Side-chain swaps in a minibinder against a Polaribacter sulfur relay protein

The starting design is an 88-residue minibinder that lays its beta strands against helices of a TusE/DsrC/DsvC family sulfur relay protein from Polaribacter. All structures and binding effects described here are computed estimates, and none has been tested by experiment.

Target sequence: MIKIINQTKIHVNEEGYLTDFEEWNVRIGEYIAREHDIILTLSHWDIISWIQEQFKAKKSLSLRGIRRSGITSIKELYNLFPGGPLKISAKIAGVPKPTNCI

Starting binder sequence: GSEEEEYRLPLSIAAIRIYGDRARIFFIFYKDGELVAVAWVVVKKKHIPKAVEIAEKLESKKKNLSEKEIEELAKEIVEKIKKELKNQ

The two are predicted to dock like this:
Amino acid sequence: MIKIINQTKIHVNEEGYLTDFEEWNVRIGEYIAREHDIILTLSHWDIISWIQEQFKAKKSLSLRGIRRSGITSIKELYNLFPGGPLKISAKIAGVPKPTNCI
Amino acid sequence: GSEEEEYRLPLSIAAIRIYGDRARIFFIFYKDGELVAVAWVVVKKKHIPKAVEIAEKLESKKKNLSEKEIEELAKEIVEKIKKELKNQ
């Protein structure tokens, strides 16, 4: 499925997750965040950057992993990405949907 | 909790988040009022001045960059910081 962001075609699945991470850039991240009514601040970028590093290292994304990293609290994570903190943060970061969304 | 620092560089803003003895440094680039690039690196807290110095030197050599050139510069900054501060 093709989505047009800033006149650039990108490939997403039916849920809006990028299927090709190499297409991601900060403008795409901001656009997806805006679709979820999120204005990205530095606290959001802390989490987005950490998620992308996990993905590049082929590590799974989990609430436990975020908590152990010390980049944020679980409470702050829910405040920054309301409605599905792992799902929404992963989508904005351009990585696949988390398989362990507990 | 993290401590925060910010430095204005020739082409970017270096926004620094400190966590214990580590720091995540974001290099944020705007052109014509629009965000063009955000690049980041994780370094030891003691290496923050060196990382900022590396970025400042690379940025100081550049003028009138296109958006694509800014994206490439942001990647170059991160790569050079990682290379120079690896295992230090």

Binder strands 2, 3 and 4 cover the target helix carrying L42, W45, D46, S49, Q52 and E53. Strand 4 and helix 2 also reach a neighboring target helix carrying V26, R27 and E30. Each mutant is made from the parent sequence, meaning the best design up to that point, and is compared with it.

R17D replaces an arginine on binder strand 2 that rests against target L42 and D46 and forms a salt bridge with the latter. Relative to the parent sequence, the swap is predicted to strongly disfavor complex formation. The mutant has no reliable docked position, plausibly because a short acid now stands where a long cation complemented the target's aspartate.

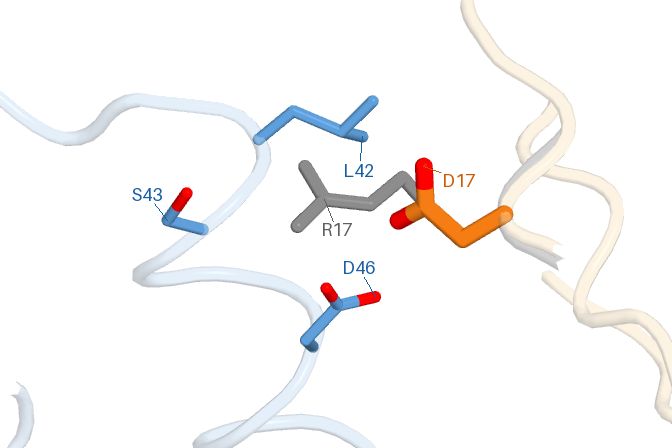
R17D laid onto the parent's pose near target L42, S43 and D46, with the old side chain gray, the new one orange and target residues blue. Each close-up shows one of several predicted models, with close polar atoms joined by dashes; the text follows the consensus of the predictions, so the two can differ.

R17Y exchanges the same salt-bridging arginine for a neutral aromatic residue. The computed effect on binding is very unfavorable. Again the binder cannot be placed with confidence, which suggests that avoiding repulsion is not enough and that the site needs arginine's charge, reach or both.

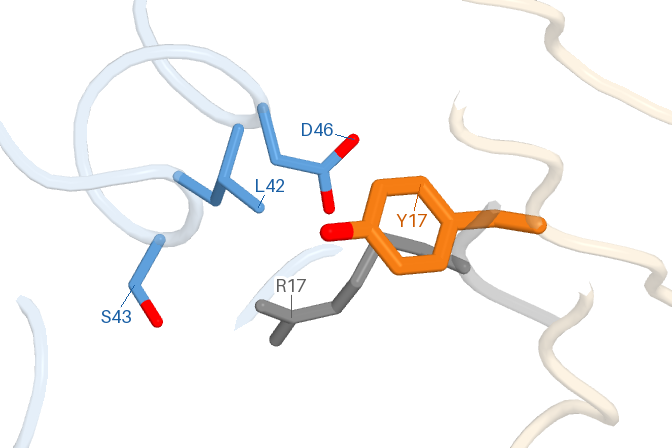
R17Y with target L42, S43 and D46.

F26Q alters a phenylalanine on binder strand 3 that lies against target L42, W45, D46 and S49. Modeled engagement of the target wanes sharply, and no dependable arrangement of the complex emerges. A flexible, polar glutamine is probably a poor substitute for a flat ring covering leucine and tryptophan.

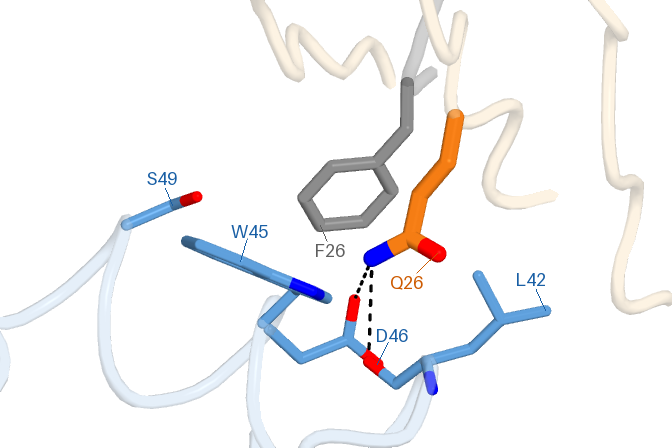
F26Q with target L42, W45, D46 and S49.

E34Y removes a glutamate on binder strand 4 that pairs with target R27. The mutant is predicted to be about as good a binder as the parent sequence, which is retained. The tyrosine makes no lasting target contact, so this salt bridge appears dispensable here, perhaps because binder E67 also pairs with R27 in the parent.

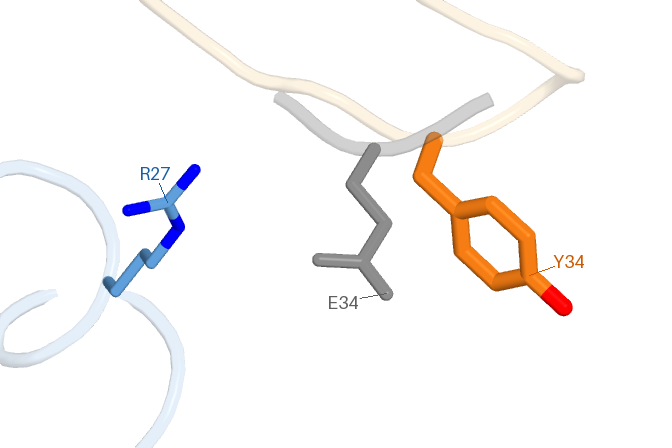
E34Y with target R27.

I28F enlarges a residue on binder strand 3 that has no regular contact with the target. Benchmarked against the parent sequence, the mutant ranks higher for predicted binding, and the swap is carried forward. The new ring reaches target L42 and W45, likely extending the hydrophobic cover that binder F26 gives them.

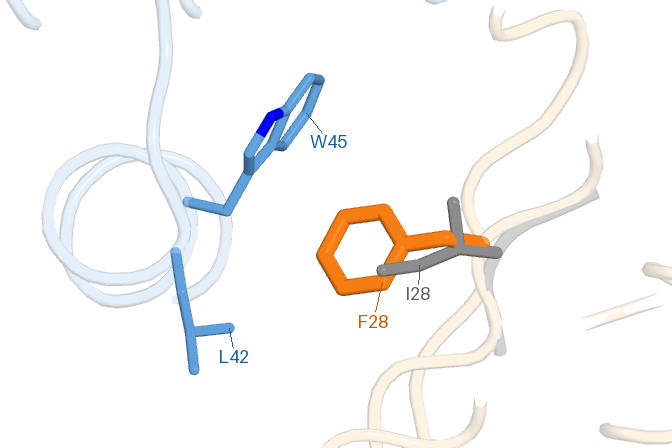
I28F with target L42 and W45.

L11K puts a charge in a binder loop, in place of a leucine that makes no persistent target contact. In the model, the swap disfavors complex formation and is dropped. The lysine also stays clear of the target, while binder R24 gains a hydrogen bond to target S49. These contacts do not explain the decline.

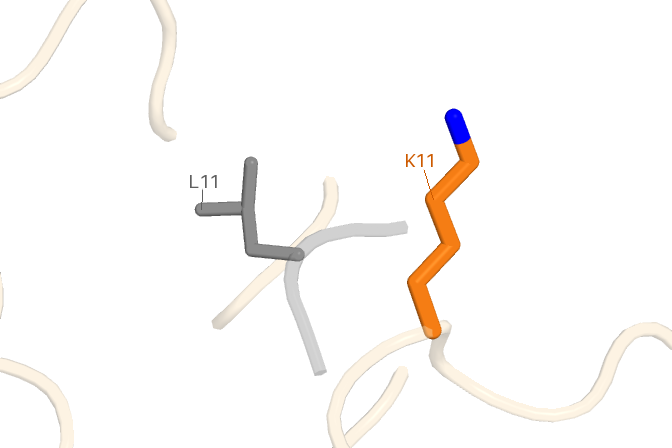
L11K with the parent binder laid onto the new pose and no target residue near enough to draw.

W40S truncates a tryptophan on binder strand 4 that lies against target S49 and Q52 and hydrogen-bonds to target E53. The predicted effect on binding is unfavorable. Serine only grazes S49 and E53, and the lost surface and hydrogen bond seem to outweigh a new salt bridge between binder R24 and target D46.

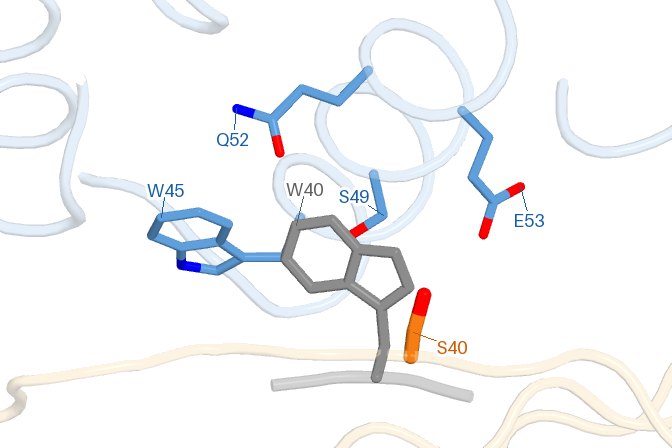
W40S with target W45, S49, Q52 and E53.

L35D places an acid on binder strand 4, where leucine leans on target V26. Computed engagement of the target falls steeply. The aspartate sits close to target E30, so the swap probably trades a hydrophobic contact for charge repulsion. Binder R24 again pairs with target D46, without rescuing the mutant.

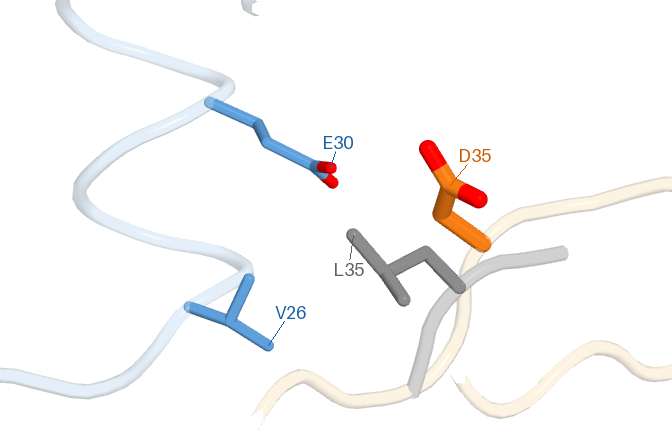
L35D with target V26 and E30.

W40N tries an amide in place of the tryptophan that spans target S49, Q52 and E53. The mutant is expected to be a worse binder than the parent sequence. Asparagine hydrogen-bonds to S49, and binder R24 gains a salt bridge to target D46 while binder R17 loses its packing against that residue. A small polar group apparently cannot stand in for the broad indole ring.

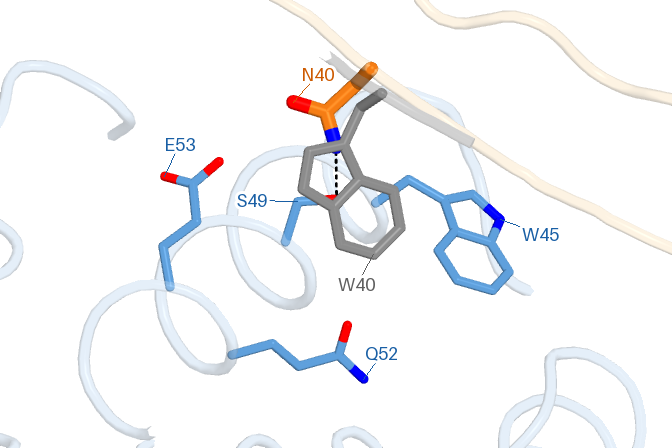
W40N with target W45, S49, Q52 and E53.

A39G removes a methyl group from binder strand 4, at a position with no stable target contact. Against the parent sequence, the mutant ranks higher for modeled binding and becomes the new parent. Glycine makes no steady contact either, but binder R24 gains a hydrogen bond to target S49. That bond also appears with L11K, so the contacts alone do not account for the gain.

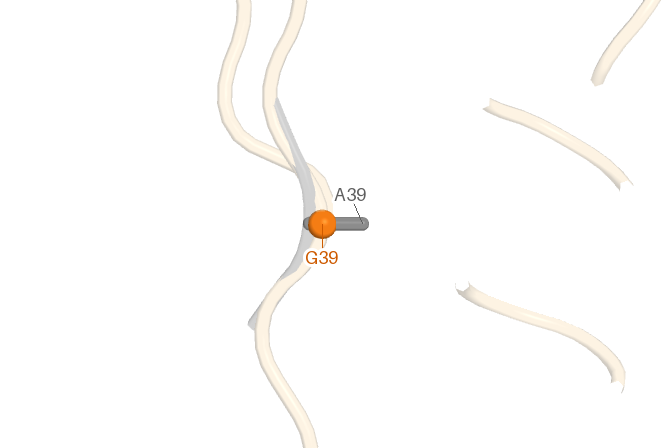
A39G, with no target residue near enough to draw.

W40R substitutes a long cation for the tryptophan beside target S49, Q52 and E53. The swap is predicted to strongly disfavor complex formation. The arginine lies against S49 and forms salt bridges with target D46 and E53. However, binder R17 gives up its packing and salt bridge with D46, gaining a hydrogen bond to target S43, and binder Y19 loses its hydrogen bond to D46. The newcomer may be displacing better-placed partners of that aspartate.

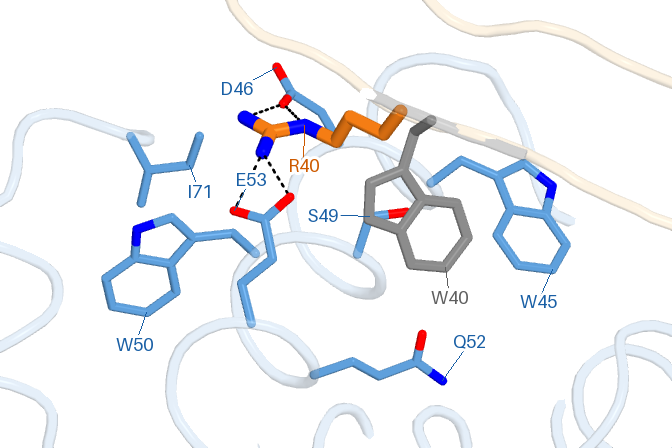
W40R with target W45, D46, S49, W50, Q52, E53 and I71.

E34W puts tryptophan in place of the binder glutamate paired with target R27. The computed effect on binding is markedly unfavorable. The tryptophan finds no consistent target contact, and binder E67 stops packing against R27. Since E34Y gives up the same salt bridge at no evident cost, the larger ring may be disturbing its surroundings, although the two mutants have different parents.

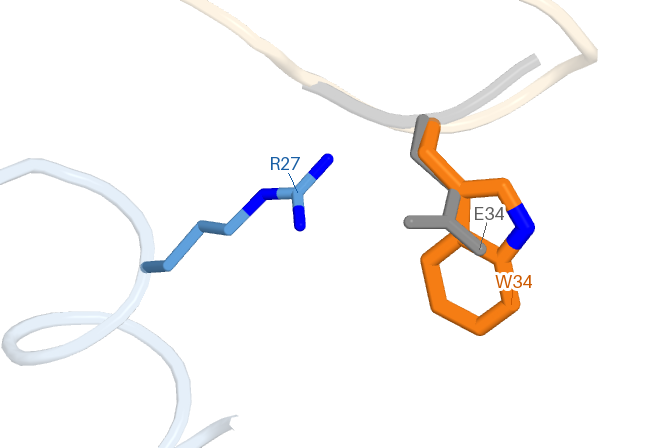
E34W with target R27.

E71R reverses a charge on binder helix 2, where the glutamate only brushes target N25. Predicted engagement of the target persists essentially unchanged, and the swap is not kept. Arginine makes the same glancing contact, suggesting that charge matters little at this edge of the interface.

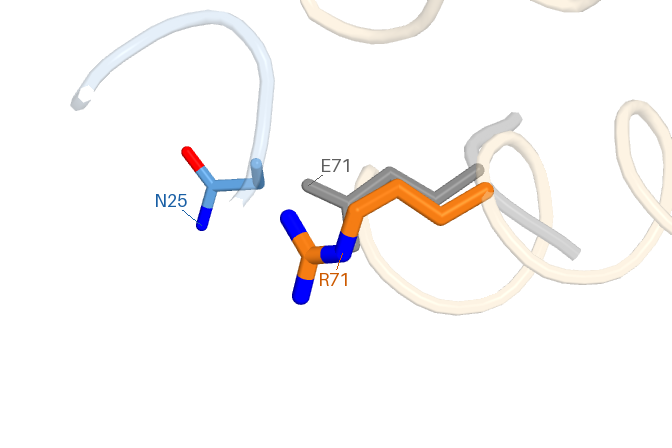
E71R with target N25.

L35V shortens the binder leucine, which in the current parent touches both target V26 and E30. The mutant is predicted to be a worse binder than the parent sequence. Valine keeps V26 but no longer reaches E30. Taken with L35D, this suggests that the position needs both nonpolar character and leucine's length.

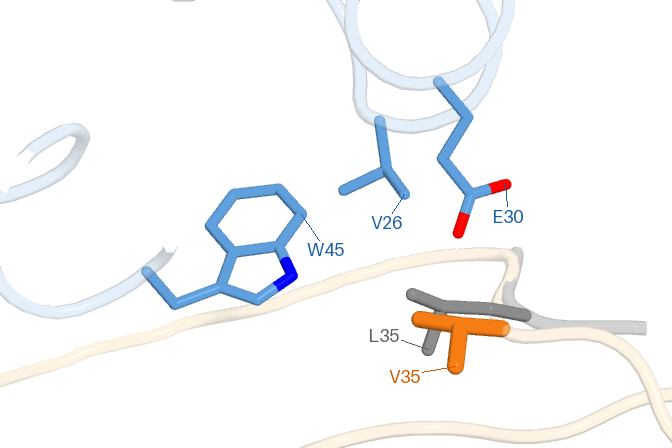
L35V with target V26, E30 and W45.

Y19R replaces a tyrosine on binder strand 2 that hydrogen-bonds to target D46 and rests on target I71. Benchmarked against the parent sequence, the mutant ranks higher for predicted binding and is carried forward. Arginine forms a salt bridge with D46, keeps the packing on I71 and adds a hydrogen bond to its backbone. Elsewhere, binder R17 gains a hydrogen bond to target S43, and binder E34 settles against target R27. The likely advantage is one side chain that matches the acid while also gripping the adjacent target loop.

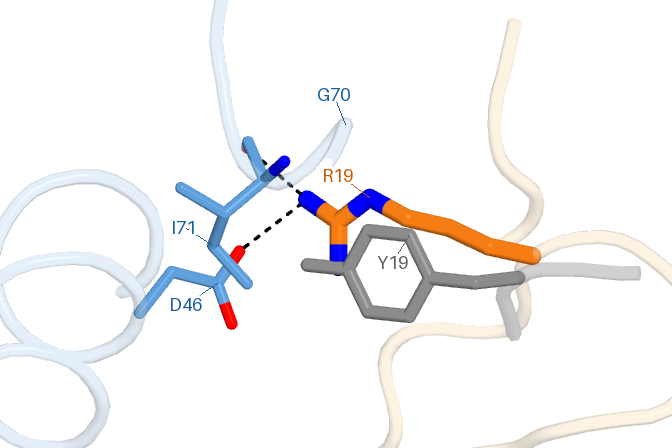
Y19R with target D46, G70 and I71.

R19E reverses the charge of that arginine, which contacts target D46 and I71. In the model, the swap greatly disfavors complex formation. Glutamate holds no steady target contact, binder R17 loses its packing on target L42 and D46, and binder E4 loses contact with L42. An acid, unable to donate hydrogen bonds as tyrosine and arginine do, is probably repelled by D46.

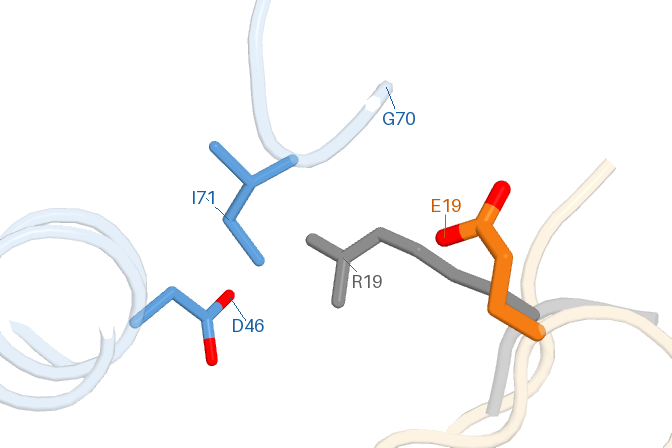
R19E with target D46, G70 and I71.

V36D introduces an acid on binder strand 4, where valine only skims target V26 and R27. The expected effect on binding is strongly unfavorable. The aspartate lies near target E30 and, as with L35D, repulsion is a likely cause. The interface also rearranges: binder W40 gains contacts with target W24 and W45, binder E71 pairs with target R27, binder E34 lets go of R27, and binder E4 leaves target L42.

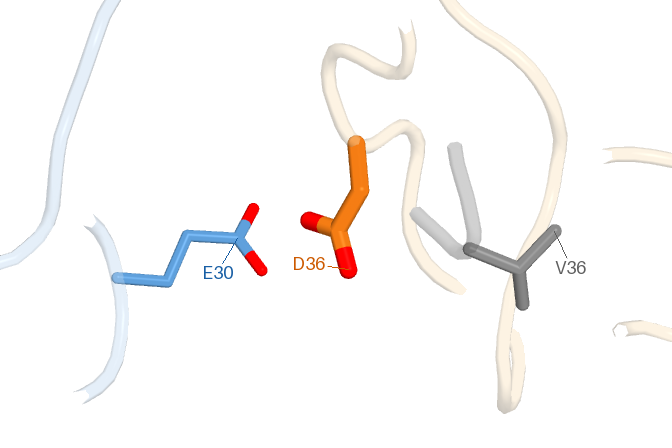
V36D near target E30, with the parent binder laid onto the new pose.

W40Y offers a smaller aromatic ring in place of the tryptophan that packs against target S49 and Q52 and bonds to E53. Modeled engagement of the target wanes sharply. Tyrosine lies against S49 and E53 and hydrogen-bonds to Q52 instead, while binder E4 loses contact with target L42. The contacts do not readily explain so large a drop, but all four replacements point to a preference for the indole's particular shape and its hydrogen bond to E53.

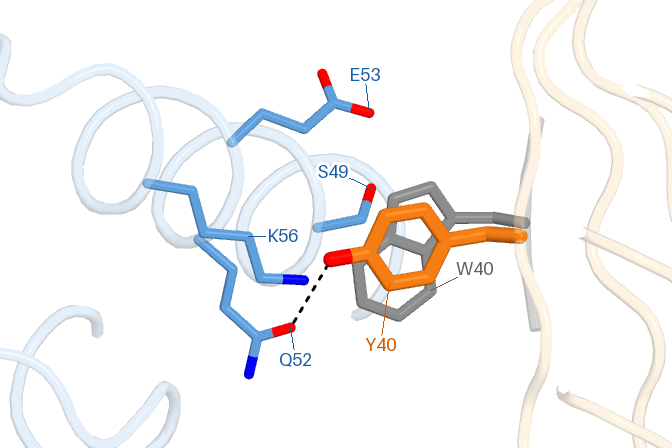
W40Y with target S49, Q52, E53 and K56.

The best design overall carries I28F, A39G and Y19R. It is predicted to bind far better than the starting design, and its interface is modeled with confidence.

Final binder sequence: GSEEEEYRLPLSIAAIRIRGDRARIFFFFYKDGELVAVGWVVVKKKHIPKAVEIAEKLESKKKNLSEKEIEELAKEIVEKIKKELKNQ

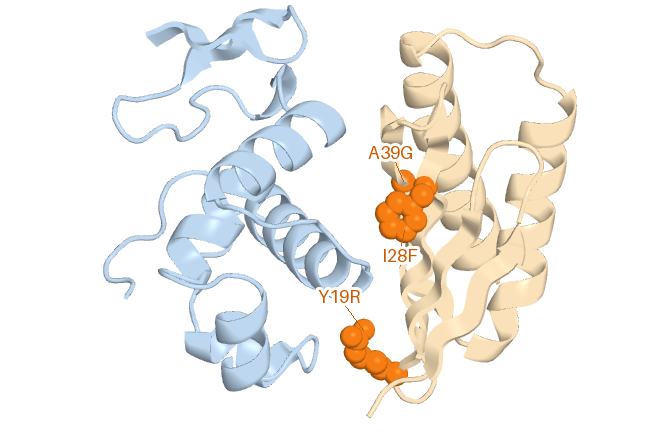
The final complex, with the target pale blue, the binder pale orange and side chains that differ from the start shown as orange spheres.

For this target, the predictions favor a hydrophobic center flanked by well-placed positive charge. Phenylalanines at binder positions 26 and 28 cover target L42 and W45, and arginines at binder positions 17 and 19 pair with target D46, the latter also holding target I71. Binder position 40 does best with tryptophan across target S49, Q52 and E53, and position 35 with leucine against target V26 and E30. Glycine is favored at binder position 39 for reasons that remain unclear, while position 71 accepts either charge.

The predictions argue against acids at binder positions 17 and 19, near target D46, and at 35 and 36, near target E30. They also disfavor tyrosine at binder position 17, glutamine at 26, valine at 35, lysine at 11 and tryptophan at 34, although 34 tolerates tyrosine. Extra salt bridges are no guarantee of better predicted binding, particularly when they come at the expense of the existing contacts with target D46.